Biochemist: The target is the eukaryotic H/ACA ribonucleoprotein complex subunit 2, and the binder is a nanobody.

Target sequence: MSQEAVNPKAYPLADAQLAQSIQELINQAANYKQLKKGANEATKTLNRGIAEFVVMAADAEPLEILLHLPLLAEDKNVPYVFVPSMQALGRACGVTRPVIACSVTSNEGSNLKDPINKLKIAIEKLLI

Starting nanobody: EVQLVESGGGLVQAGGSLRLSCVASGITLEDHINAWYRQPPGNERDWVATIVEGYTVYADSVKGRFTVSRDNAKNTLYLQMNSLEPEDTATYYCWDYDEDIWGQGTLVTVSS

Computed backbone of the complex, before any changes:
Amino acid sequence: MSQEAVNPKAYPLADAQLAQSIQELINQAANYKQLKKGANEATKTLNRGIAEFVVMAADAEPLEILLHLPLLAEDKNVPYVFVPSMQALGRACGVTRPVIACSVTSNEGSNLKDPINKLKIAIEKLLI
Amino acid sequence: EVQLVESGGGLVQAGGSLRLSCVASGITLEDHINAWYRQPPGNERDWVATIVEGYTVYADSVKGRFTVSRDNAKNTLYLQMNSLEPEDTATYYCWDYDEDIWGQGTLVTVSS
């Protein structure tokens, strides 16, 4: 398993346990069509007000393509978090390529409402 | 064919201003992540600024002096550079993240 130095701008960084929980929910969200993959798609969900929370990969190169997302998420009062590995995030999203950012989206009739809310609370604790 | 073409570079005195343009063809920039990078002579390419959905982020070294913007009707990315310093001398590149396409660059030389 690769051991990489984490860019200090990748704040907040989920610990291994929270990152695993986030990645498990992302996989469920993908199956329920409540996931948008990619930094551009995540940006759109924030602007449209449908993002529940945003996840980014701390090992993205260059990281600077993600740095607007924390600012936008804060402006929209949406939780955001970095996880360590874009390869692991890609697998959670159900694709064979690395994923540098994704957004879990709202669905009023979804069975994922409670798991989503639990993770939002955990992510919010990292931010304050 | 997808192409980004930078223009507007040249020789300028310290304290001066330049406006760089990056015209896209074959793609539409409106929904894309775009950035400016620069490569000083003999050095690595450095990030300058990013624009997405109207949001902008700048490297500390250019914050307050440079402004990135995008005109979607003209499919053109701009970099307004004010209060130029000799350390800003570099080849400036525009980049489209979504297509992973770079322009060929435009040279800016700032004399003291």

Where is the site?

Structural biologist: Mainly on helical stretches, target residues A39 to N47 and E64 to L72, with K9, P62 and I100 in loops. Numbering runs sequentially along each chain. None of these nanobodies has been made or assayed; structures and outcomes alike are computed. Each round edits the template, our best design so far.

Biochemist: Would the binder edit T50Q, in CDR2, improve on the starting design?

Structural biologist: No, it's a predicted setback. Neither the original threonine version nor the longer glutamine one settles convincingly on the target, so no contacts explain the difference.

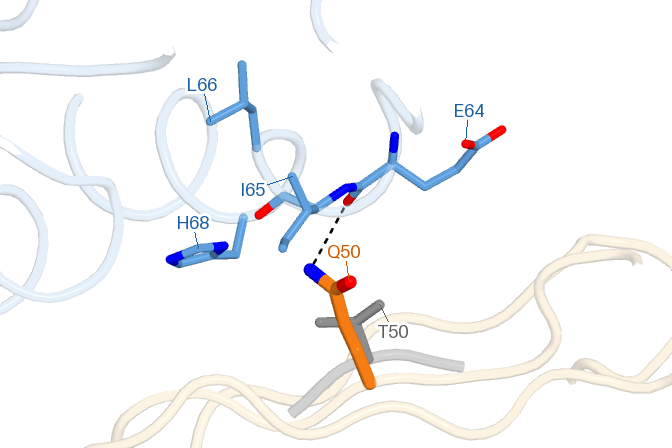
T50Q beside target E64, I65, L66 and H68, with the old side chain gray, the new one orange and target residues blue. Only one of the repeated predictions is pictured each time, with dashes for its possible hydrogen bonds; only those that persist from model to model count as bonds in the text.

Biochemist: Is E53L, also in CDR2, an upgrade or a downgrade?

Structural biologist: A predicted upgrade. A defined binding mode appears, with leucine against target N40, T43 and K44. Those residues are polar, but their carbon portions may suit a hydrophobic neighbor better than a glutamate that is costly to strip of water. E53L enters the template.

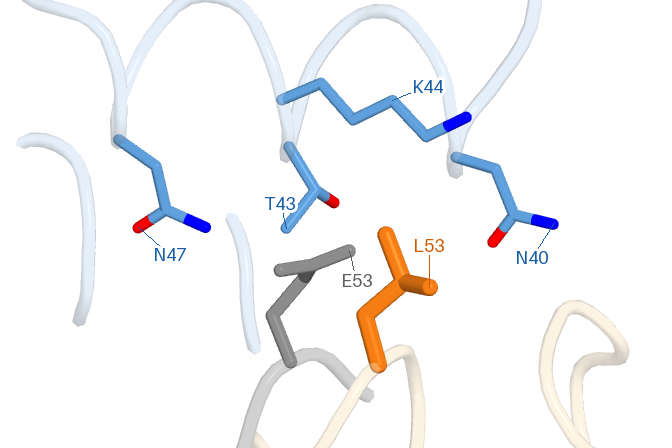
E53L with target N40, T43, K44 and N47.

Biochemist: Is T50V likely to gain or lose affinity?

Structural biologist: Likely to gain. In this template, threonine hydrogen-bonds to the backbone of target E64, whereas the similarly shaped valine rests against that residue. Binder Y37 gains a hydrogen bond to E64, while binder V57 loses touch with target L71. A small nonpolar group may let the framework engage E64 better. We keep it alongside E53L.

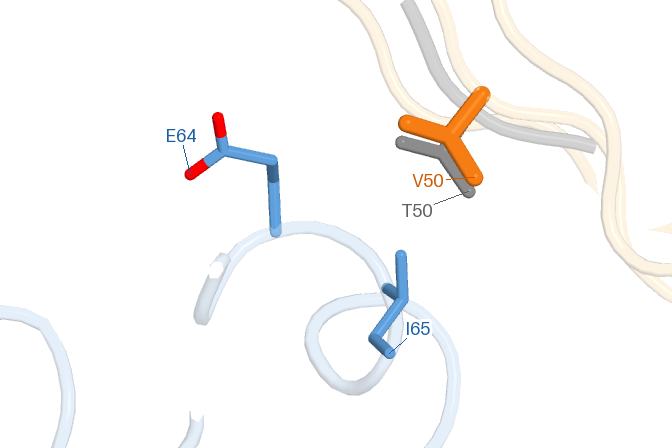
T50V with target E64 and I65.

Biochemist: Would swapping in Y97D, in CDR3, improve our hit?

Structural biologist: No, the prediction is a major setback. Tyrosine lies against target I65, and with aspartate there is no reliable docking. A short, charged group is presumably poor cover for that hydrophobic side chain.

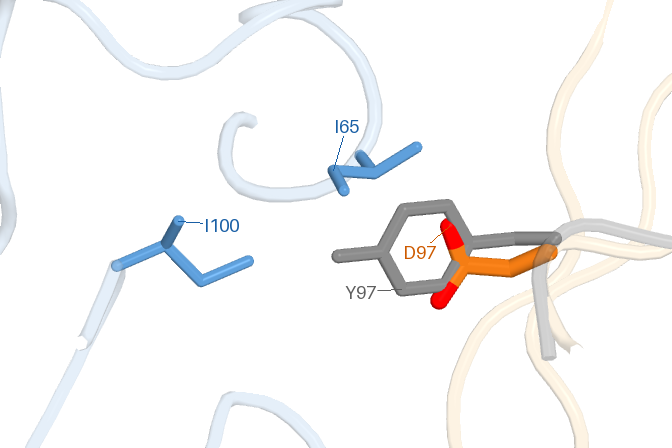
Y97D overlaid on the template's pose, with target I65 and I100.

Biochemist: Upgrade or downgrade for V52N, in CDR2?

Structural biologist: A steep predicted downgrade. Asparagine keeps valine's packing against target H68 and adds hydrogen bonds to it and to target N40. But binder Y37 loses its bond to target E64, and binder W47 leaves target L67. The new bonds seem to come at the expense of the framework's fit.

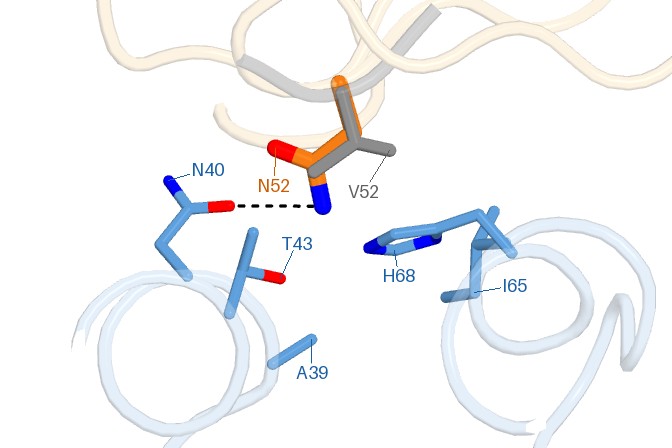
V52N with target A39, N40, T43, I65 and H68.

Biochemist: Should D98S, in CDR3, gain or lose affinity?

Structural biologist: Likely neither; predicted affinity holds. Neither aspartate nor serine makes lasting contact with the target, which may be why removing the charge matters little. The template keeps D98.

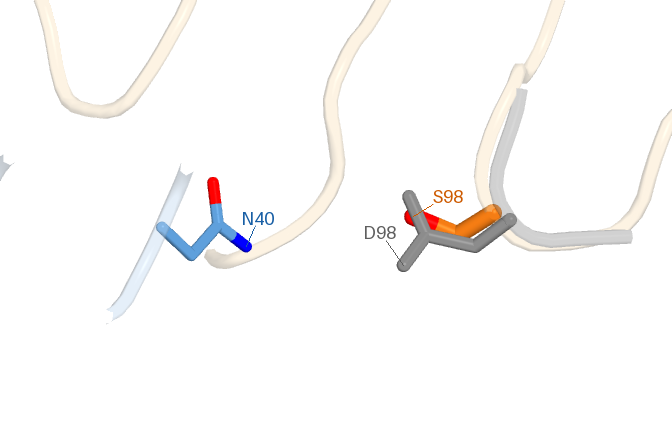
D98S with target N40.

Biochemist: Would V52F give us a better binder?

Structural biologist: No, a large computed setback. Valine fits against target H68, but the phenylalanine variant finds no dependable placement. Taken with asparagine, this suggests the spot needs something both compact and nonpolar.

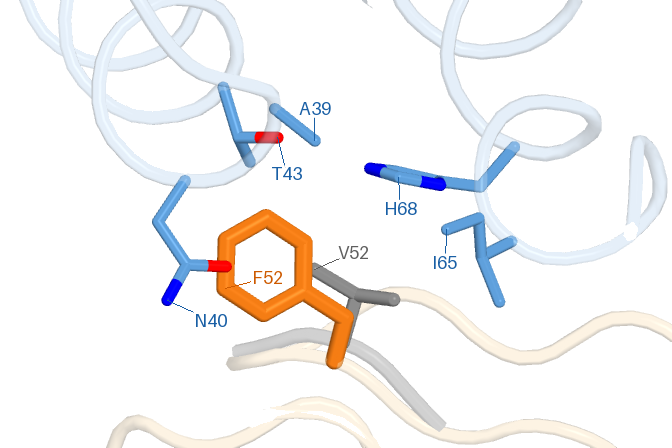
V52F overlaid on the template's pose, with target A39, N40, T43, I65 and H68.

Biochemist: Is L53Y a step up or down?

Structural biologist: A long step down in the predictions. Tyrosine retains leucine's contacts with target T43 and K44 but loses N40. Binder V50 shifts from target E64 to I65, and binder Y97 reaches target I100, while the framework's Y37 bond to E64 and W47 packing on L67 disappear. The bulkier ring may push the nanobody out of register.

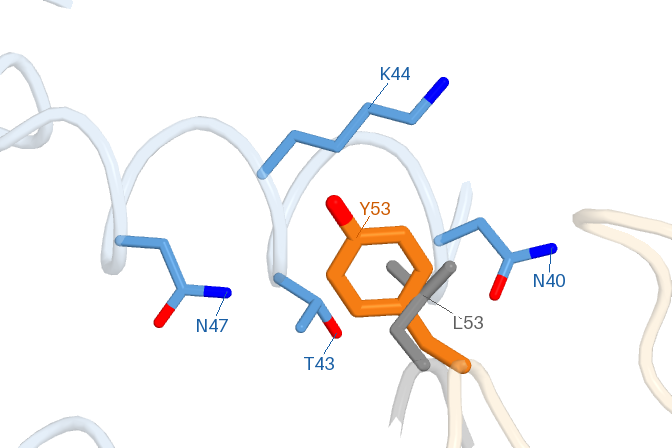
L53Y with target N40, T43, K44 and N47.

Biochemist: How would you assess affinity with Y55T, in CDR2?

Structural biologist: Likely to fall sharply. Tyrosine lies against target T43, N47, H68 and L72 and hydrogen-bonds to N47, bridging both helical stretches. With threonine the binding mode becomes uncertain; it has a hydroxyl but probably lacks the reach.

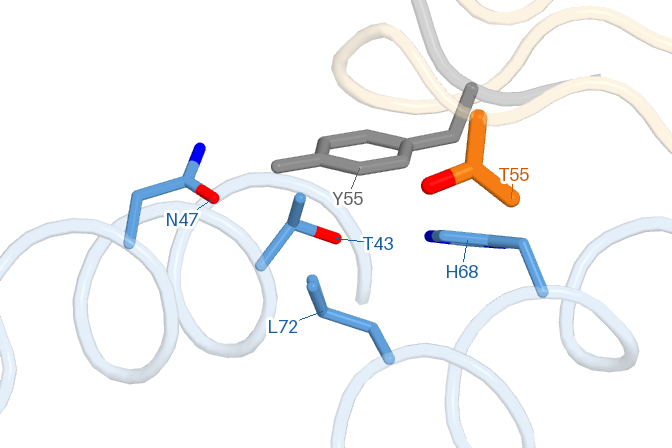
Y55T overlaid on the template's pose, with target T43, N47, H68 and L72.

Biochemist: Would Y55L improve on the template?

Structural biologist: No, a severe predicted setback, with no trustworthy complex. Leucine is hydrophobic, but it offers neither tyrosine's flat face for target H68 and L72 nor a polar group for N47. Either loss could matter.

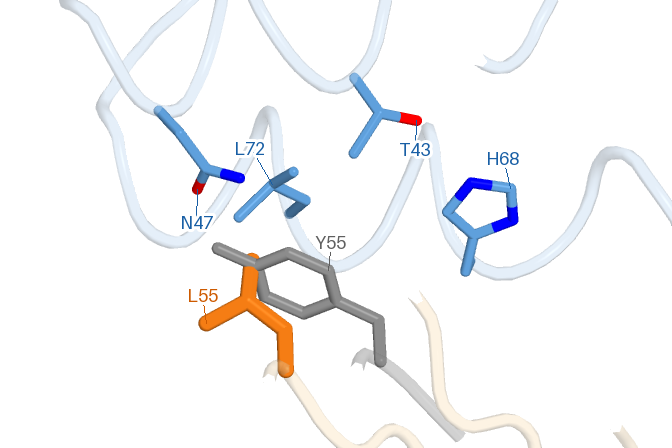
Y55L with target T43, N47, H68 and L72.

Biochemist: And W95Y, in CDR3: upgrade or downgrade?

Structural biologist: A heavy modelled downgrade. Tryptophan covers target P62 and I65, while the tyrosine variant has no clear seat on the target. That nonpolar patch seems to need the broader double ring.

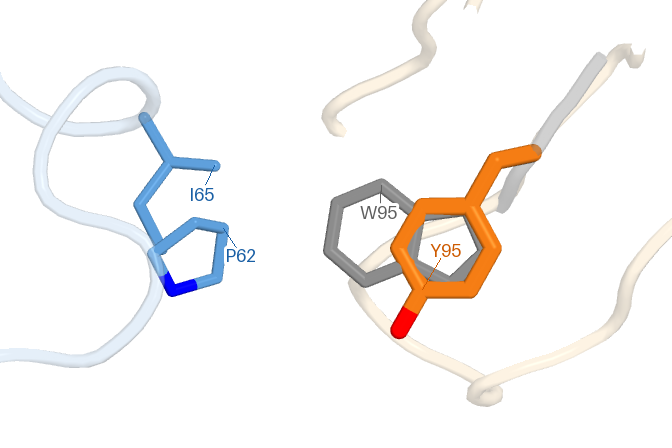
W95Y overlaid on the template's pose, with target P62 and I65.

Biochemist: Do you expect L53F to gain or lose affinity?

Structural biologist: I expect a large loss. Leucine's fit against target N40, T43 and K44 gives way to an unresolved binding mode. Phenylalanine lacks tyrosine's hydroxyl and also fares badly, which points to the ring's size or shape as the problem.

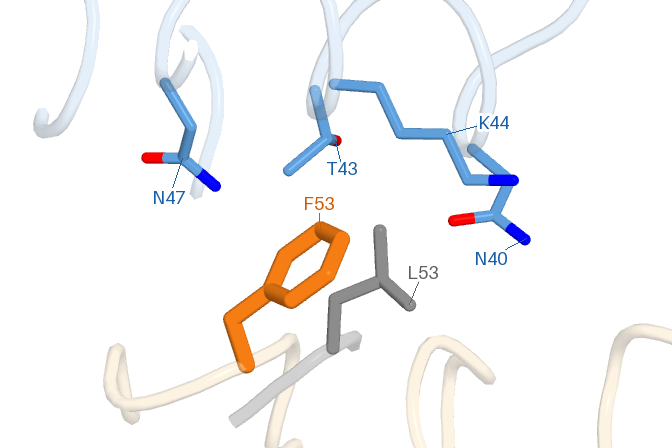
L53F with target N40, T43, K44 and N47.

Biochemist: Would the Y55N variant improve our hit?

Structural biologist: No, it's predicted to be far worse, and it doesn't dock convincingly. An amide could in principle bond to target N47, but it probably cannot replace the ring's packing against H68 and L72.

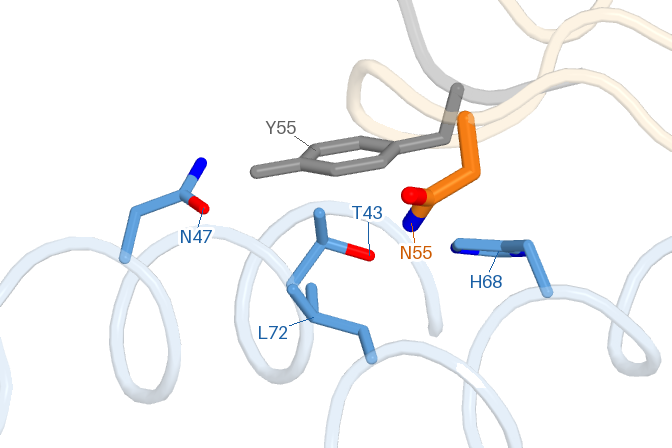
Y55N overlaid on the template's pose, with target T43, N47, H68 and L72.

Biochemist: Is D31M, in CDR1, an upgrade or a downgrade?

Structural biologist: A large predicted downgrade, leaving the placement in doubt. Aspartate hydrogen-bonds to target N40 through its backbone, which methionine also has, so the contacts alone don't explain this.

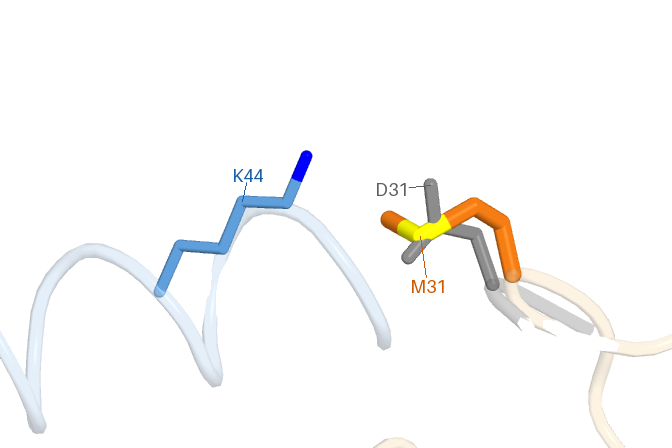
D31M with target K44.

Biochemist: Is Y55H likely to gain or lose affinity?

Structural biologist: Likely to gain. Histidine gives up tyrosine's contact with target T43 but keeps the N47 hydrogen bond and the packing against H68 and L72. Binder D60, in the framework, also gains a salt bridge to target K9. Unlike threonine, leucine and asparagine, histidine shares tyrosine's combination of an aromatic ring and a polar group, and its smaller size may let the nanobody settle better. Y55H joins the template.

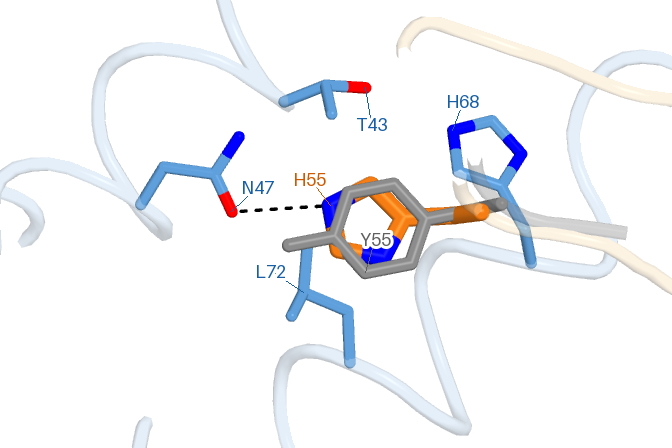
Y55H with target T43, N47, H68 and L72.

Biochemist: Would swapping in D31R improve on that template?

Structural biologist: No, a major predicted setback. Aspartate's backbone bond to target N40 gives way to no well-defined complex. Methionine and arginine are both longer and lack the negative charge, so aspartate may support the loop's shape or suit the nearby target K44, though the contacts establish neither.

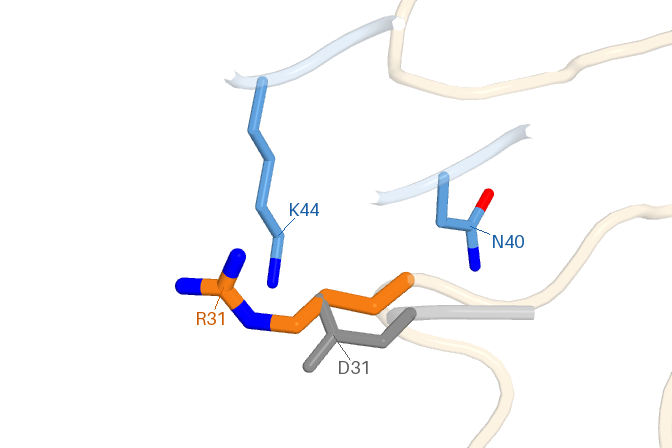
D31R overlaid on the template's pose, with target N40 and K44.

Biochemist: Which design comes out best overall?

Structural biologist: The one carrying T50V, E53L and Y55H, all in CDR2. Its predicted binding is far better than the start's, and its interface is modelled with confidence.

Final nanobody: EVQLVESGGGLVQAGGSLRLSCVASGITLEDHINAWYRQPPGNERDWVAVIVLGHTVYADSVKGRFTVSRDNAKNTLYLQMNSLEPEDTATYYCWDYDEDIWGQGTLVTVSS

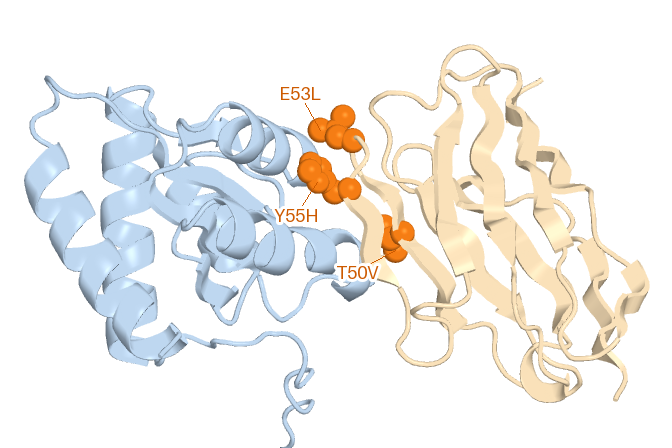
The whole final complex, with the target pale blue, the binder pale orange and the side chains changed from the start as orange spheres.

Biochemist: So what does this target want from a binder?

Structural biologist: The predictions favor close-fitting nonpolar side chains in CDR2: valine at 50 against target E64, valine at 52 against H68, and leucine at 53 against N40, T43 and K44. At binder position 55 they favor an aromatic ring that can hydrogen-bond to target N47 while covering H68 and L72, with histidine ahead of tyrosine.

In CDR3, they favor keeping W95 over target P62 and I65, and Y97 over I65; in CDR1, they favor D31, by target N40. Binder I33 and V57 add packing on target I65 and L67, respectively. The framework contributes too: Y37 bonds to target E64, W47 lies against E64 and L67, and D60 pairs with K9. Binder position 98 tolerates serine.

They disfavor glutamine at 50, asparagine or phenylalanine at 52, and glutamate or aromatic rings at 53. The same goes for nonaromatic replacements at 55, a smaller ring at 95, aspartate at 97, and methionine or arginine at 31. New hydrogen bonds or extra bulk appear to be a poor trade when they cost the framework its hold on target E64 and L67.